Design review of an antibody Fv against a bacterial cupin domain-containing protein

The antibody covers a surface of this bacterial cupin domain-containing protein made of several strands and their adjoining loops. It offers exposed backbone, a cluster of aromatic side chains and a scattering of charges.

Target sequence: MKNWPIWEKEVSKFDWEYNGNEECLILDGEVTVETDEGNFKIKPGDFVTFKDGLKCVWDVKKNIRKHYNFK

Starting design: VH: QVQLQQSGPGLVKPSQTLSLTCGISGDSDPRVVTYWNWLRQSPSRGLEWLGRTYYYARWVNDYAVSMKSRITINPDTSRNQFSLQLNSVTPEDTAVYYCARHDSGGDDDDDDDPGVWGRGTLVTVSS VL: QSVLTQPPSASGTPGQRVTISCSGSSSTIGENEINWYQQVPGKPPKLLIYYDGNRTSGVSDRFSGSKSGTSASLAISGLQSEDEADYYCEAFDVSSSSKVFGGGTKLTVL

Backbone model:
């Protein structure tokens, strides 16, 4: 995971649609991911997998930094 | 060391499109996301951020709200460059235009140059 | 109107400590991290401080940044003649979804 690139994003809110799976290790920040299945809060230390085809809204509450890998 | 090389015309007529290119040379770090920015500086407006492009699953563009209707930033990975197009220019768009690179920050001690700016290109918008 | 407010000028003598302030709001400094840039006349801006207080590689430890609430400060200790430059703060503004810069502070070394 330390070899994965780091993505960062400022406090903001945006739509996202996944084309491919993403695995993430959250280093810093706080995000609420809004989906048709509900809202999911993501925080430092979380390891999260987003599945291909997910349509969501990223509501970044604190500047996020994360390791990520698209499969 | 990463270097940014800007090119484009220095004089543009009102109502035309300003087009600039920023070439990239040197090694990049695959452990970071590189954000490719365009900015400008003028005596009347100071420093202004225009927008950026970066690759995260796909090329993503973020544009300043004030510029959104007129700006396009395009990557060209085959030529290791990225471009700025600003439509419908007026004399108020006269400025020194900069491209700039920002790498995502981490705890990695090998981040030597997280923010590198090109030399700038003076673009004058005049009849 | 600049969203980030800096004094237009500052001055000091060699060896002294100077601070340059940057006042923002909850949508800028309150929500997002602040960066500091140095611009020597005739050259592009150079990143000095990022993520509130981290120095860019090669930047002297005489430069330090701090943040409290919606305000930030750049401090320069042991002032030297080569520190004479323009200094800008920068932050992401949530309300405009844009990076914004302060108006700049011209530092004169007397």
């Amino acid at each position: 995971m330390k070899n994965w690139p780091i993505w960062e994003k400022e406090v903001s809110k945006f739509d996202w649609e996944y084309n491919g799976n993403e695995e993430c290790l959250i280093l810093d920040g706080e995000v609420t991911v809004e989906t048709d299945e509900g809202n999911f809060k993501i925080k430092p230390g979380d390891f999260v997998t987003f599945k291909d085809g997910l349509k969501c809204v990223w509501d970044v509450k604190k500047n996020i930094r994360k390791h990520y890998n698209f499969k | 060391q990463v270097q940014l090389q800007q090119s484009g015309p220095g004089l543009v007529k009102p109502s035309q499109t300003l087009s600039l290119t920023c070439g990239i040379s040197g090694d990049s770090d695959p452990r970071v996301v590189t954000y490719w920015n365009w900015l400008r500086q003028s005596p009347s407006r100071g420093l202004e951020w225009l927008g950026r492009t970066y690759y995260y699953a796909r090329w993503v563009n973020d544009y300043a709200v004030s510029m959104k209707s007129r700006i396009t930033i395009n990557p060209d990975t085959s030529r290791n460059q990225f471009s700025l197009q600003l439509n419908s220019v007026t004399p108020e768009d006269t400025a020194v235009y900069y491209c700039a690179r920002h790498d995502s920050g981490g705890d990695d001690d090998d981040d030597d140059d997280p923010g590198v700016w090109g030399r700038g290109t003076l673009v004058t918008v005049s009849s | 109107q600049s969203v980030l407010t800096q004094p237009p000028s500052a001055s000091g003598t060699p060896g002294q400590r100077v601070t340059i302030s940057c006042s923002g709001s909850s949508s800028t400094i309150g929500e997002n991290e602040i960066n500091w840039y140095q611009q020597v006349p005739g050259k592009p801006p150079k990143l000095l401080i990022y993520y509130d207080g981290n120095r860019t590689s090669g930047v002297s430890d005489r430069f330090s940044g701090s943040k409290s609430g919606t305000s930030a400060s750049l401090a320069i200790s042991g002032l030297q003649s080569e520190d004479e430059a323009d200094y800008y703060c920068e932050a992401f503004d949530v309300s405009s979804s844009s990076k914004v810069f302060g108006g700049g502070t011209k530092l004169t070394v007397l």

All structures and effects described here come from computation, not experiment. Binder residues are marked HC (heavy chain) or LC (light chain), and unmarked residues belong to the target. Numbering is sequential along each chain. Each variant is compared with its parent, the best design so far, and its mutations are dropped unless stated otherwise.

At the start, HC Arg31, HC Val33 and HC Tyr35 in CDR-H1 hydrogen-bond to the backbone of Ile6 or Glu8. CDR-H2 meets the aromatic cluster, CDR-H3 reaches Ile6, Glu8 and Arg65, and the light chain covers Glu8, Glu10, Val11 and Asn63.

HC Tyr56His with LC Glu33Asp is a probable large impairment. HC Tyr56 lies against Trp7, Trp16, Tyr68 and Phe70, and both packs against and hydrogen-bonds to Glu22 and Lys66. Histidine keeps the bonds and aromatic neighbours but loses the packing on the charged pair, perhaps because its ring is smaller. LC Asp33 no longer sits close to the like-charged Asp28 and only grazes Asn63.

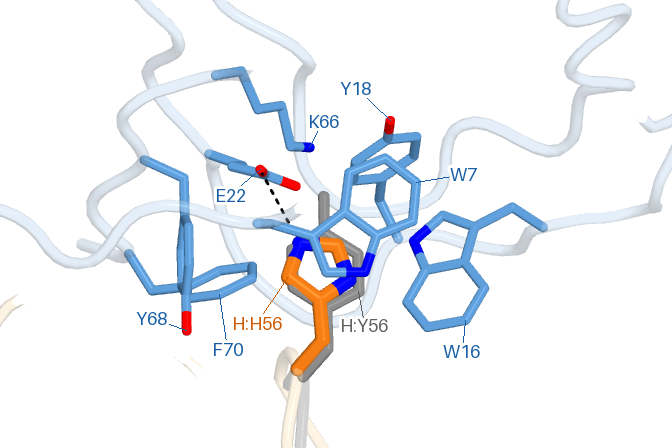
HC Tyr56His is shown with the old side chain gray, the new one orange, and target residues including Trp7, Glu22 and Lys66 blue. In every panel, a dashed line is a polar contact in that particular model; the text counts only contacts that most of the models share.

HC Tyr35Phe with LC Tyr51Asp is classified as strongly reducing predicted affinity. Both tyrosines hydrogen-bond to Glu8 in the parent, and the variant has no reliable pose. Phenylalanine lacks the hydroxyl and aspartate would bring an acid toward an acid, so either could be responsible.

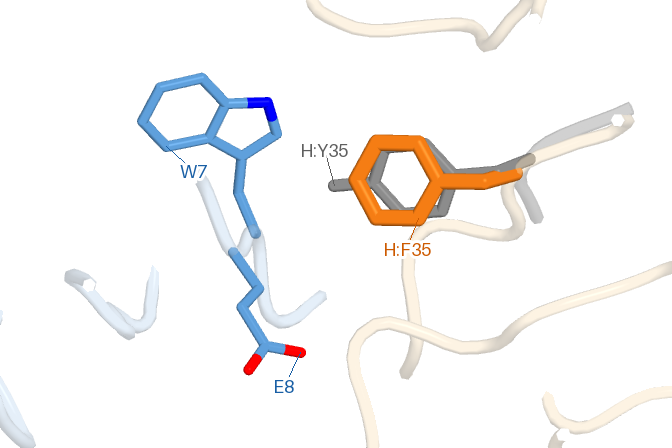
HC Tyr35Phe is shown beside Trp7 and Glu8.

For HC Val33Ala/Tyr35Met, the computed call is far worse. HC Val33 normally rests on Trp7 and Tyr68, and HC Tyr35 on Glu8. The variant cannot be placed with confidence, plausibly because alanine offers less surface and methionine has neither ring nor hydroxyl.

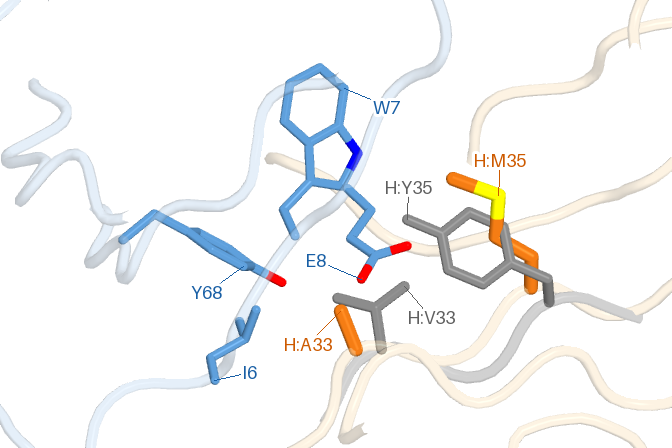
HC Val33Ala/Tyr35Met is shown with Ile6, Trp7, Glu8 and Tyr68.

HC Arg31Leu/Val33Pro/Tyr35Thr/Ser104Thr is flagged for a large predicted affinity loss. All four original residues bond to the backbone of Ile6 or Glu8, and no dependable pose remains. Proline has no amide hydrogen and may disrupt the backbone pairing, though its effect is not isolated.

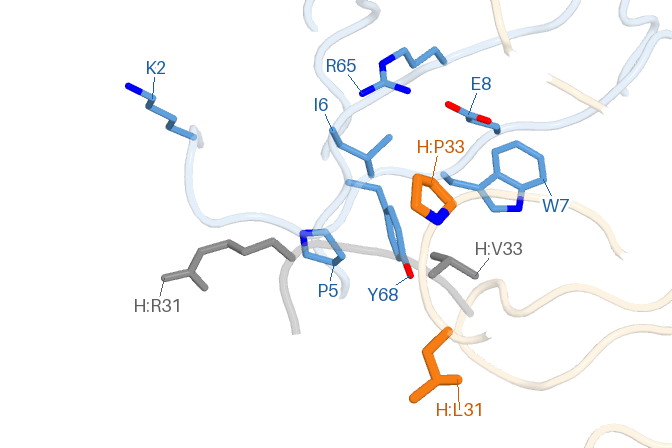
HC Arg31Leu/Val33Pro is shown near Pro5, Ile6, Trp7 and Tyr68.

It seems from the model that HC Tyr35His/Gly105Leu/Asp107Glu with LC Asn32Lys binds less strongly than the parent. HC His35 loses Glu8, and HC Leu105 gives up glycine's backbone bond to Arg65. LC Lys32 still touches Val11 but lacks asparagine's bonds to it and to Asn63. HC position 107 makes no steady contact either way, leaving the lost hydrogen bonds as the likelier cause.

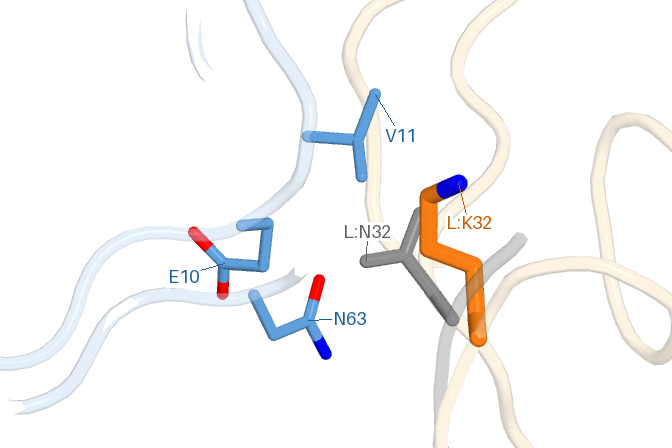
LC Asn32Lys is shown with Glu10, Val11 and Asn63.

HC Tyr56Phe/Ser104Asp/Asp107Gly with LC Asn32Ser is a probable impairment. The antibody adopts another pose, with HC Phe56 on a hydrophobic patch around Phe40, Val48 and Phe50. HC Asp104 lands near the like-charged Asp46, while HC Gly107 and LC Ser32 hardly reach the target. Losing the tyrosine hydroxyl may remove an anchor to the original site.

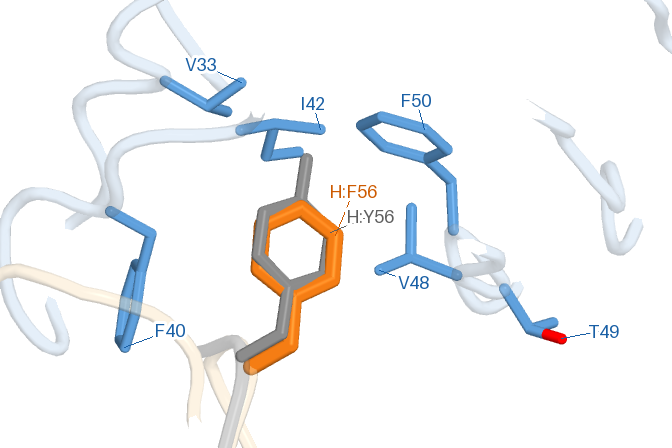
HC Tyr56Phe is shown near Phe40, Val48 and Phe50, with the parent laid onto the variant's pose.

HC Arg31Leu/Tyr56Asn is classed as sharply affinity-reducing in the prediction. No trustworthy pose emerges. HC Arg31 bonds to Ile6 through its backbone, which leucine could also do, so removing the ring from the aromatic cluster is the more natural suspect.

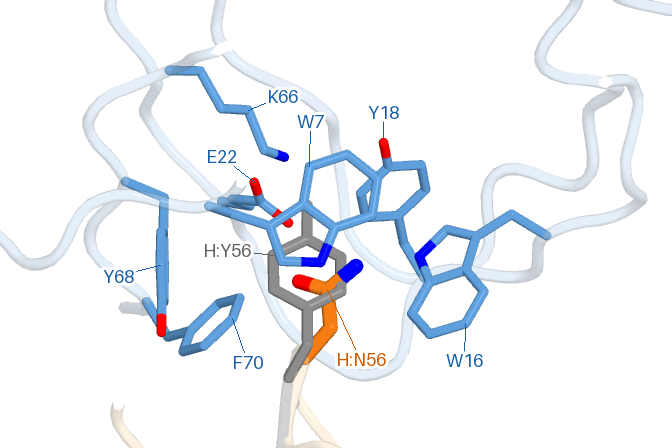
HC Tyr56Asn is shown among Trp7, Trp16, Tyr68 and Phe70.

The computed call on HC Val33Gly/Tyr35Arg is much worse. Neither new residue holds a steady contact, and the pose shifts. HC Arg31 and HC Ser104 lose their bonds to Ile6, and LC Asn32 its packing on Val11, suggesting that this part of CDR-H1 helps seat the other loops.

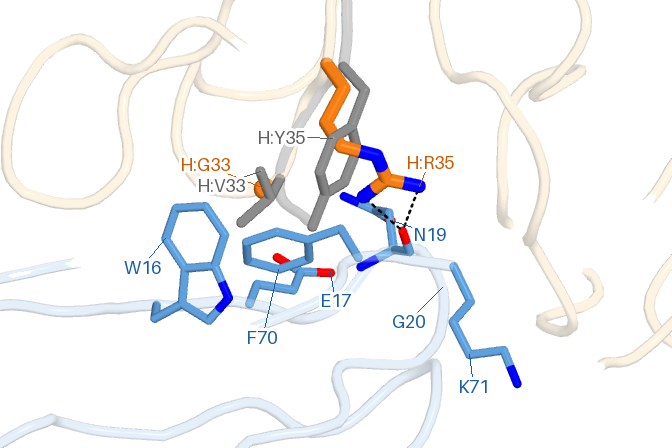
HC Val33Gly/Tyr35Arg is shown near Trp16, Glu17 and Phe70, with the parent laid onto the variant's pose.

HC Arg31Leu/Val33Trp/Tyr35Lys/Arg52Glu raises a flag for a severe loss of computed affinity. With no credible pose, the reasons are conjecture. Tryptophan may crowd Trp7 and Tyr68, and lysine removes the ring lying on Glu8. Reversing the charge of HC Arg52 could ease repulsion from Lys9 but would forfeit the salt bridge to Glu10.

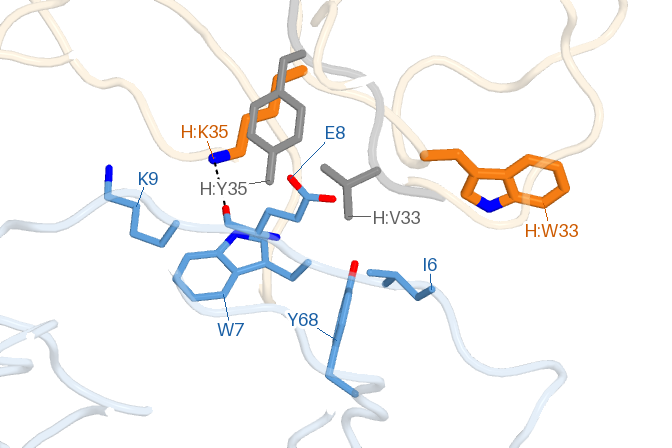
HC Val33Trp/Tyr35Lys is shown with Ile6, Trp7, Glu8 and Tyr68.

LC Asn32Gln/Phe92Lys appears, as modelled, to bind far less strongly than the parent. LC Lys92 trades aromatic packing on Glu10 for a salt bridge, while LC Gln32 loses both hydrogen bonds and only brushes Val11. LC Glu33 gains a bond to Asn63, but HC Tyr56 stops packing against Glu22. The new polar contacts apparently do not repay the lost fit.

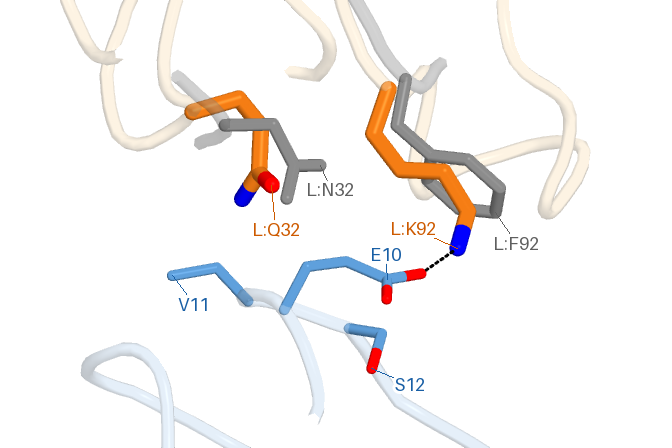
LC Asn32Gln/Phe92Lys is shown by Glu10, Val11 and Ser12, with the parent laid onto the variant's pose.

HC Ala57Asn/Gly105Ile is a probable improvement. HC Asn57 rests on Phe70 as alanine does. HC Ile105 keeps the backbone bond to Arg65 and adds one to Glu8, and LC Glu33 picks up a bond to Asn63. A beta-branched residue may shape CDR-H3 favourably in a way the earlier leucine does not, though neither is tested alone. Both mutations are carried forward.

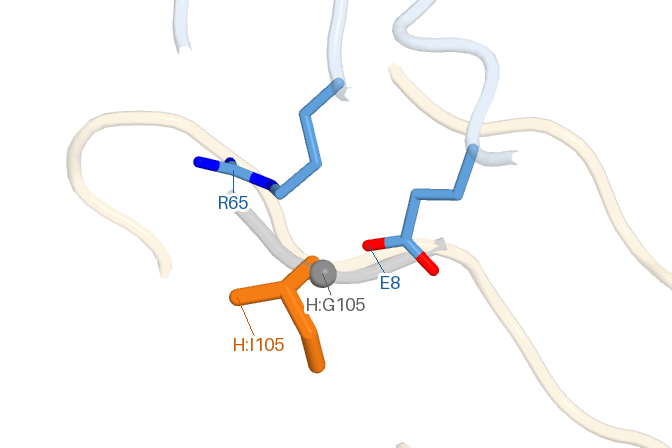
HC Gly105Ile is shown with Glu8 and Arg65.

HC Tyr56Gln/Asn57Thr/Gly106Leu with LC Glu33His is classified as greatly reducing expected affinity. HC Gln56 holds Trp7 and Tyr68 but loses Trp16, Phe70, Glu22 and Lys66. HC Thr57 stays on Phe70, and LC His33 swaps a bond to Asn63 for packing. HC Leu106 gains contacts with Ile6 and Arg65, seemingly too little to offset the losses in the aromatic cluster.

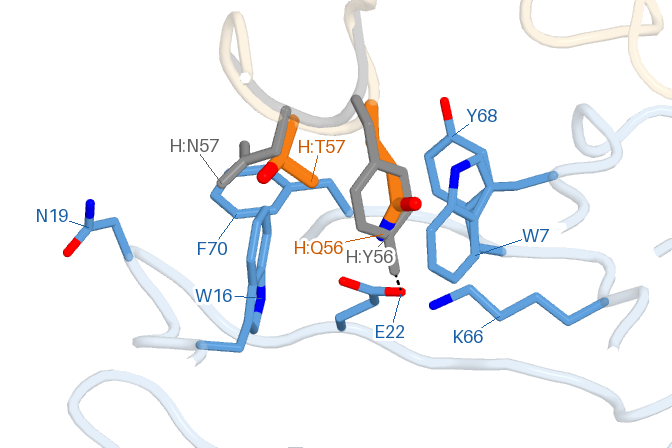
HC Tyr56Gln/Asn57Thr is shown among Trp7, Trp16, Tyr68 and Phe70.

For HC Arg58Met with LC Val94Leu, the predicted call is worse. HC Arg58 lies along Trp16 and bonds to the Glu17 backbone, and methionine does neither. LC Leu94 keeps Val11 and adds Ser12, which points to the missing arginine as the likelier cost.

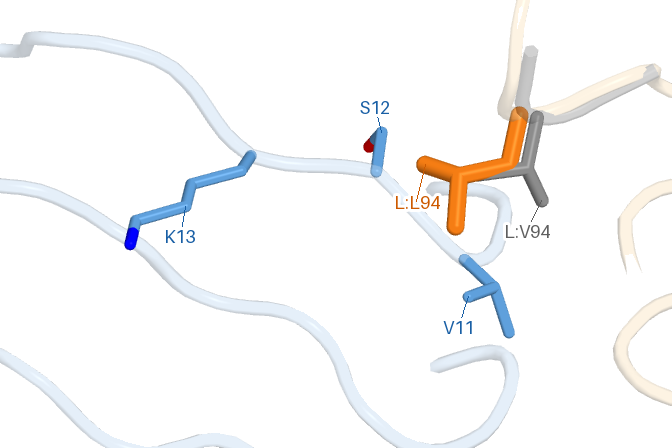
LC Val94Leu is shown with Val11, Ser12 and Lys13.

HC Val60Ile/His102Tyr/Gly106Asp with LC Glu31Val is flagged for a predicted affinity gain. HC Ile60 stays on Trp16 and LC Val31 on Val11, where a nonpolar side chain plausibly fits better than an acid. HC Asp106 settles against Ile6, which glycine only grazes, and HC Tyr102 gives up an already faint contact with Glu8. The credit cannot be divided, and all four join the parent.

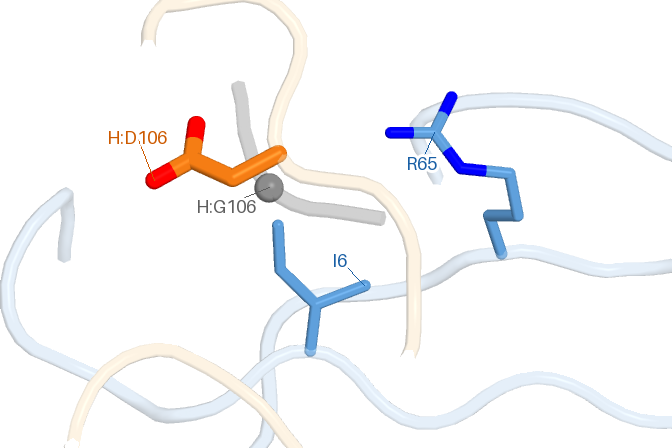
HC Gly106Asp is shown with Ile6 and Arg65.

It seems that HC Ser104Ala with LC Glu33Leu binds more strongly than the parent in the model. Alanine keeps the packing on Ile6 and Glu8, and leucine that on Asn63, although each sheds a hydrogen bond. HC Tyr35 also regains packing on Glu8. Those polar groups may cost more to strip of water than their bonds return. Both mutations are kept.

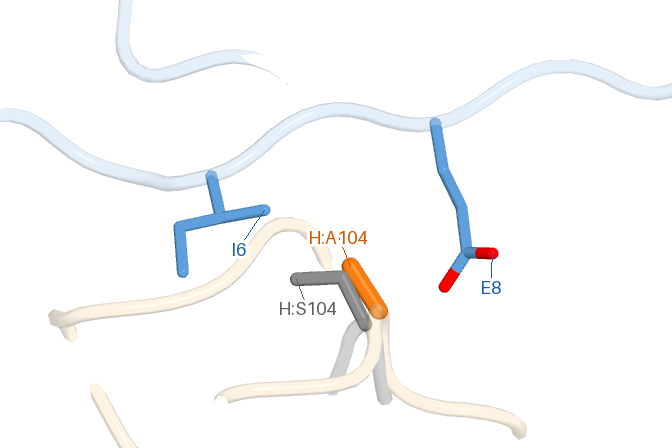
HC Ser104Ala is shown with Ile6 and Glu8.

HC Tyr56Phe/Asn57Trp/Asp106Gln with LC Tyr51Ser is a probable impairment. The pose changes, again putting HC Phe56 on the Phe40 patch, with HC Trp57 against Glu37, Leu54 and their neighbours. HC Gln106 loses Ile6, and LC Ser51 loses Glu8. The new hydrophobic contacts seem a poor exchange for the original site.

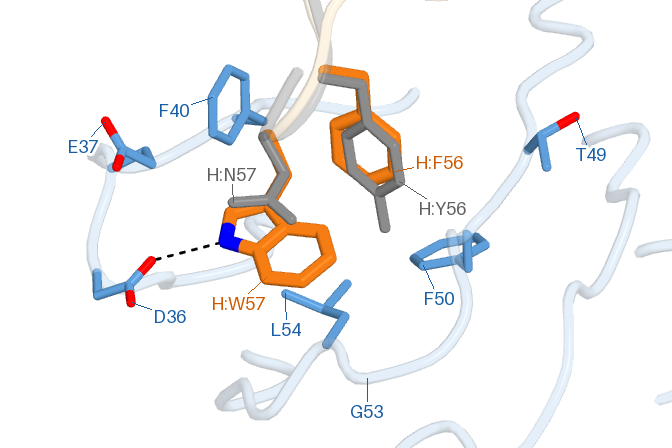
HC Tyr56Phe/Asn57Trp is shown near Glu37, Phe40 and Phe50, with the parent laid onto the variant's pose.

HC Tyr56Phe/Arg58Gly/Ile105Val with LC Tyr51Phe is predicted to be strongly affinity-reducing. HC Phe56 again moves to the Phe40 patch, and LC Phe51 leaves Glu8 for Pro44 and Gly45. HC Gly58 and HC Val105 scarcely touch the target. Every variant with HC Phe56 relocates, which implicates the missing hydroxyl without isolating it.

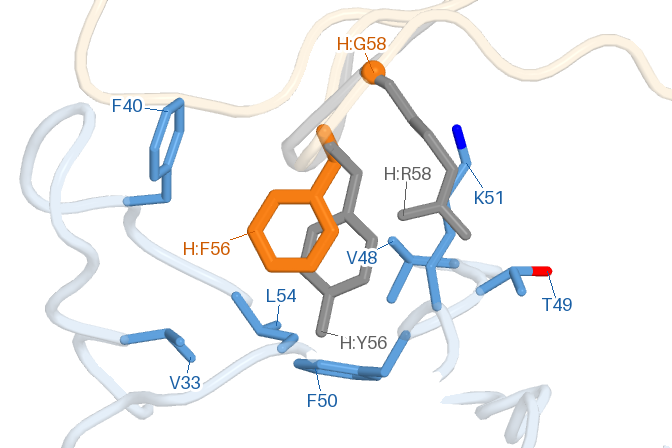
HC Tyr56Phe/Arg58Gly is shown near Phe40, Phe50 and Lys51, with the parent laid onto the variant's pose.

For HC Ser28Ala with LC Val94Ser, the computed call is no real difference. HC position 28 has no steady contact before or after. LC Ser94 stays on Val11 and adds a bond to its backbone, while HC Tyr35 loses packing on Glu8, so the changes may cancel. The parent stays.

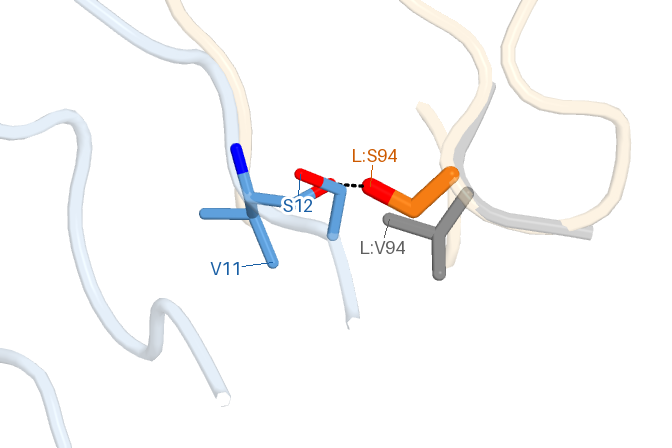
LC Val94Ser is shown with Val11 and Ser12.

The best design overall carries HC Ala57Asn/Val60Ile/His102Tyr/Ser104Ala/Gly105Ile/Gly106Asp and LC Glu31Val/Glu33Leu. It is predicted to be far better than the start, and its interface is modelled with confidence.

Final design: VH: QVQLQQSGPGLVKPSQTLSLTCGISGDSDPRVVTYWNWLRQSPSRGLEWLGRTYYYNRWINDYAVSMKSRITINPDTSRNQFSLQLNSVTPEDTAVYYCARYDAIDDDDDDDDPGVWGRGTLVTVSS VL: QSVLTQPPSASGTPGQRVTISCSGSSSTIGVNLINWYQQVPGKPPKLLIYYDGNRTSGVSDRFSGSKSGTSASLAISGLQSEDEADYYCEAFDVSSSSKVFGGGTKLTVL

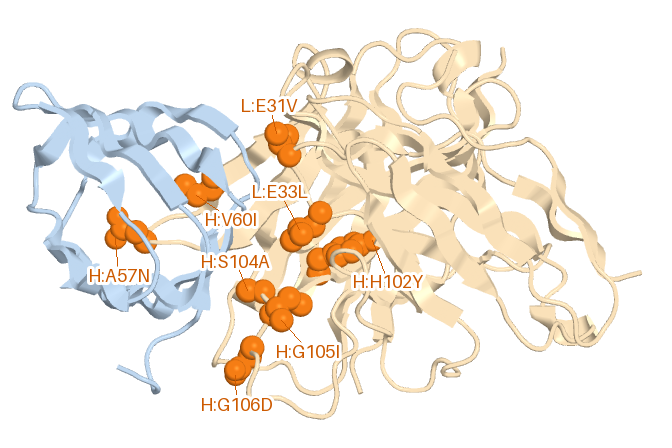
The final complex is shown with the target pale blue, the binder pale orange, and side chains that differ from the start as orange spheres.

The predictions favor a binder that holds both the aromatic cluster and the strand from Ile6 to Glu8. The cluster suits tyrosine at HC 56, with a ring for packing and a hydroxyl for Glu22 and Lys66, supported by HC Arg58 and an aliphatic HC 60 on Trp16. The strand suits backbone pairing at HC 31 and HC 33, a compact valine at HC 33, and tyrosines at HC 35 and LC 51. Around Glu10 and Val11, the favored designs retain HC Arg52, LC Asn32 and LC Phe92.

The predicted gains lie mostly in CDR-H3 and CDR-L1, though always in combination: alanine at HC 104, isoleucine at HC 105, aspartate at HC 106, and nonpolar side chains at LC 31 and LC 33. In the final model, HC Asp107 and HC Asp108 also form salt bridges with Arg65 and Lys2, respectively. The predictions argue against replacing HC Tyr56, even with phenylalanine, against remodelling HC Val33 and HC Tyr35, and against giving up established packing and hydrogen bonds for a new salt bridge.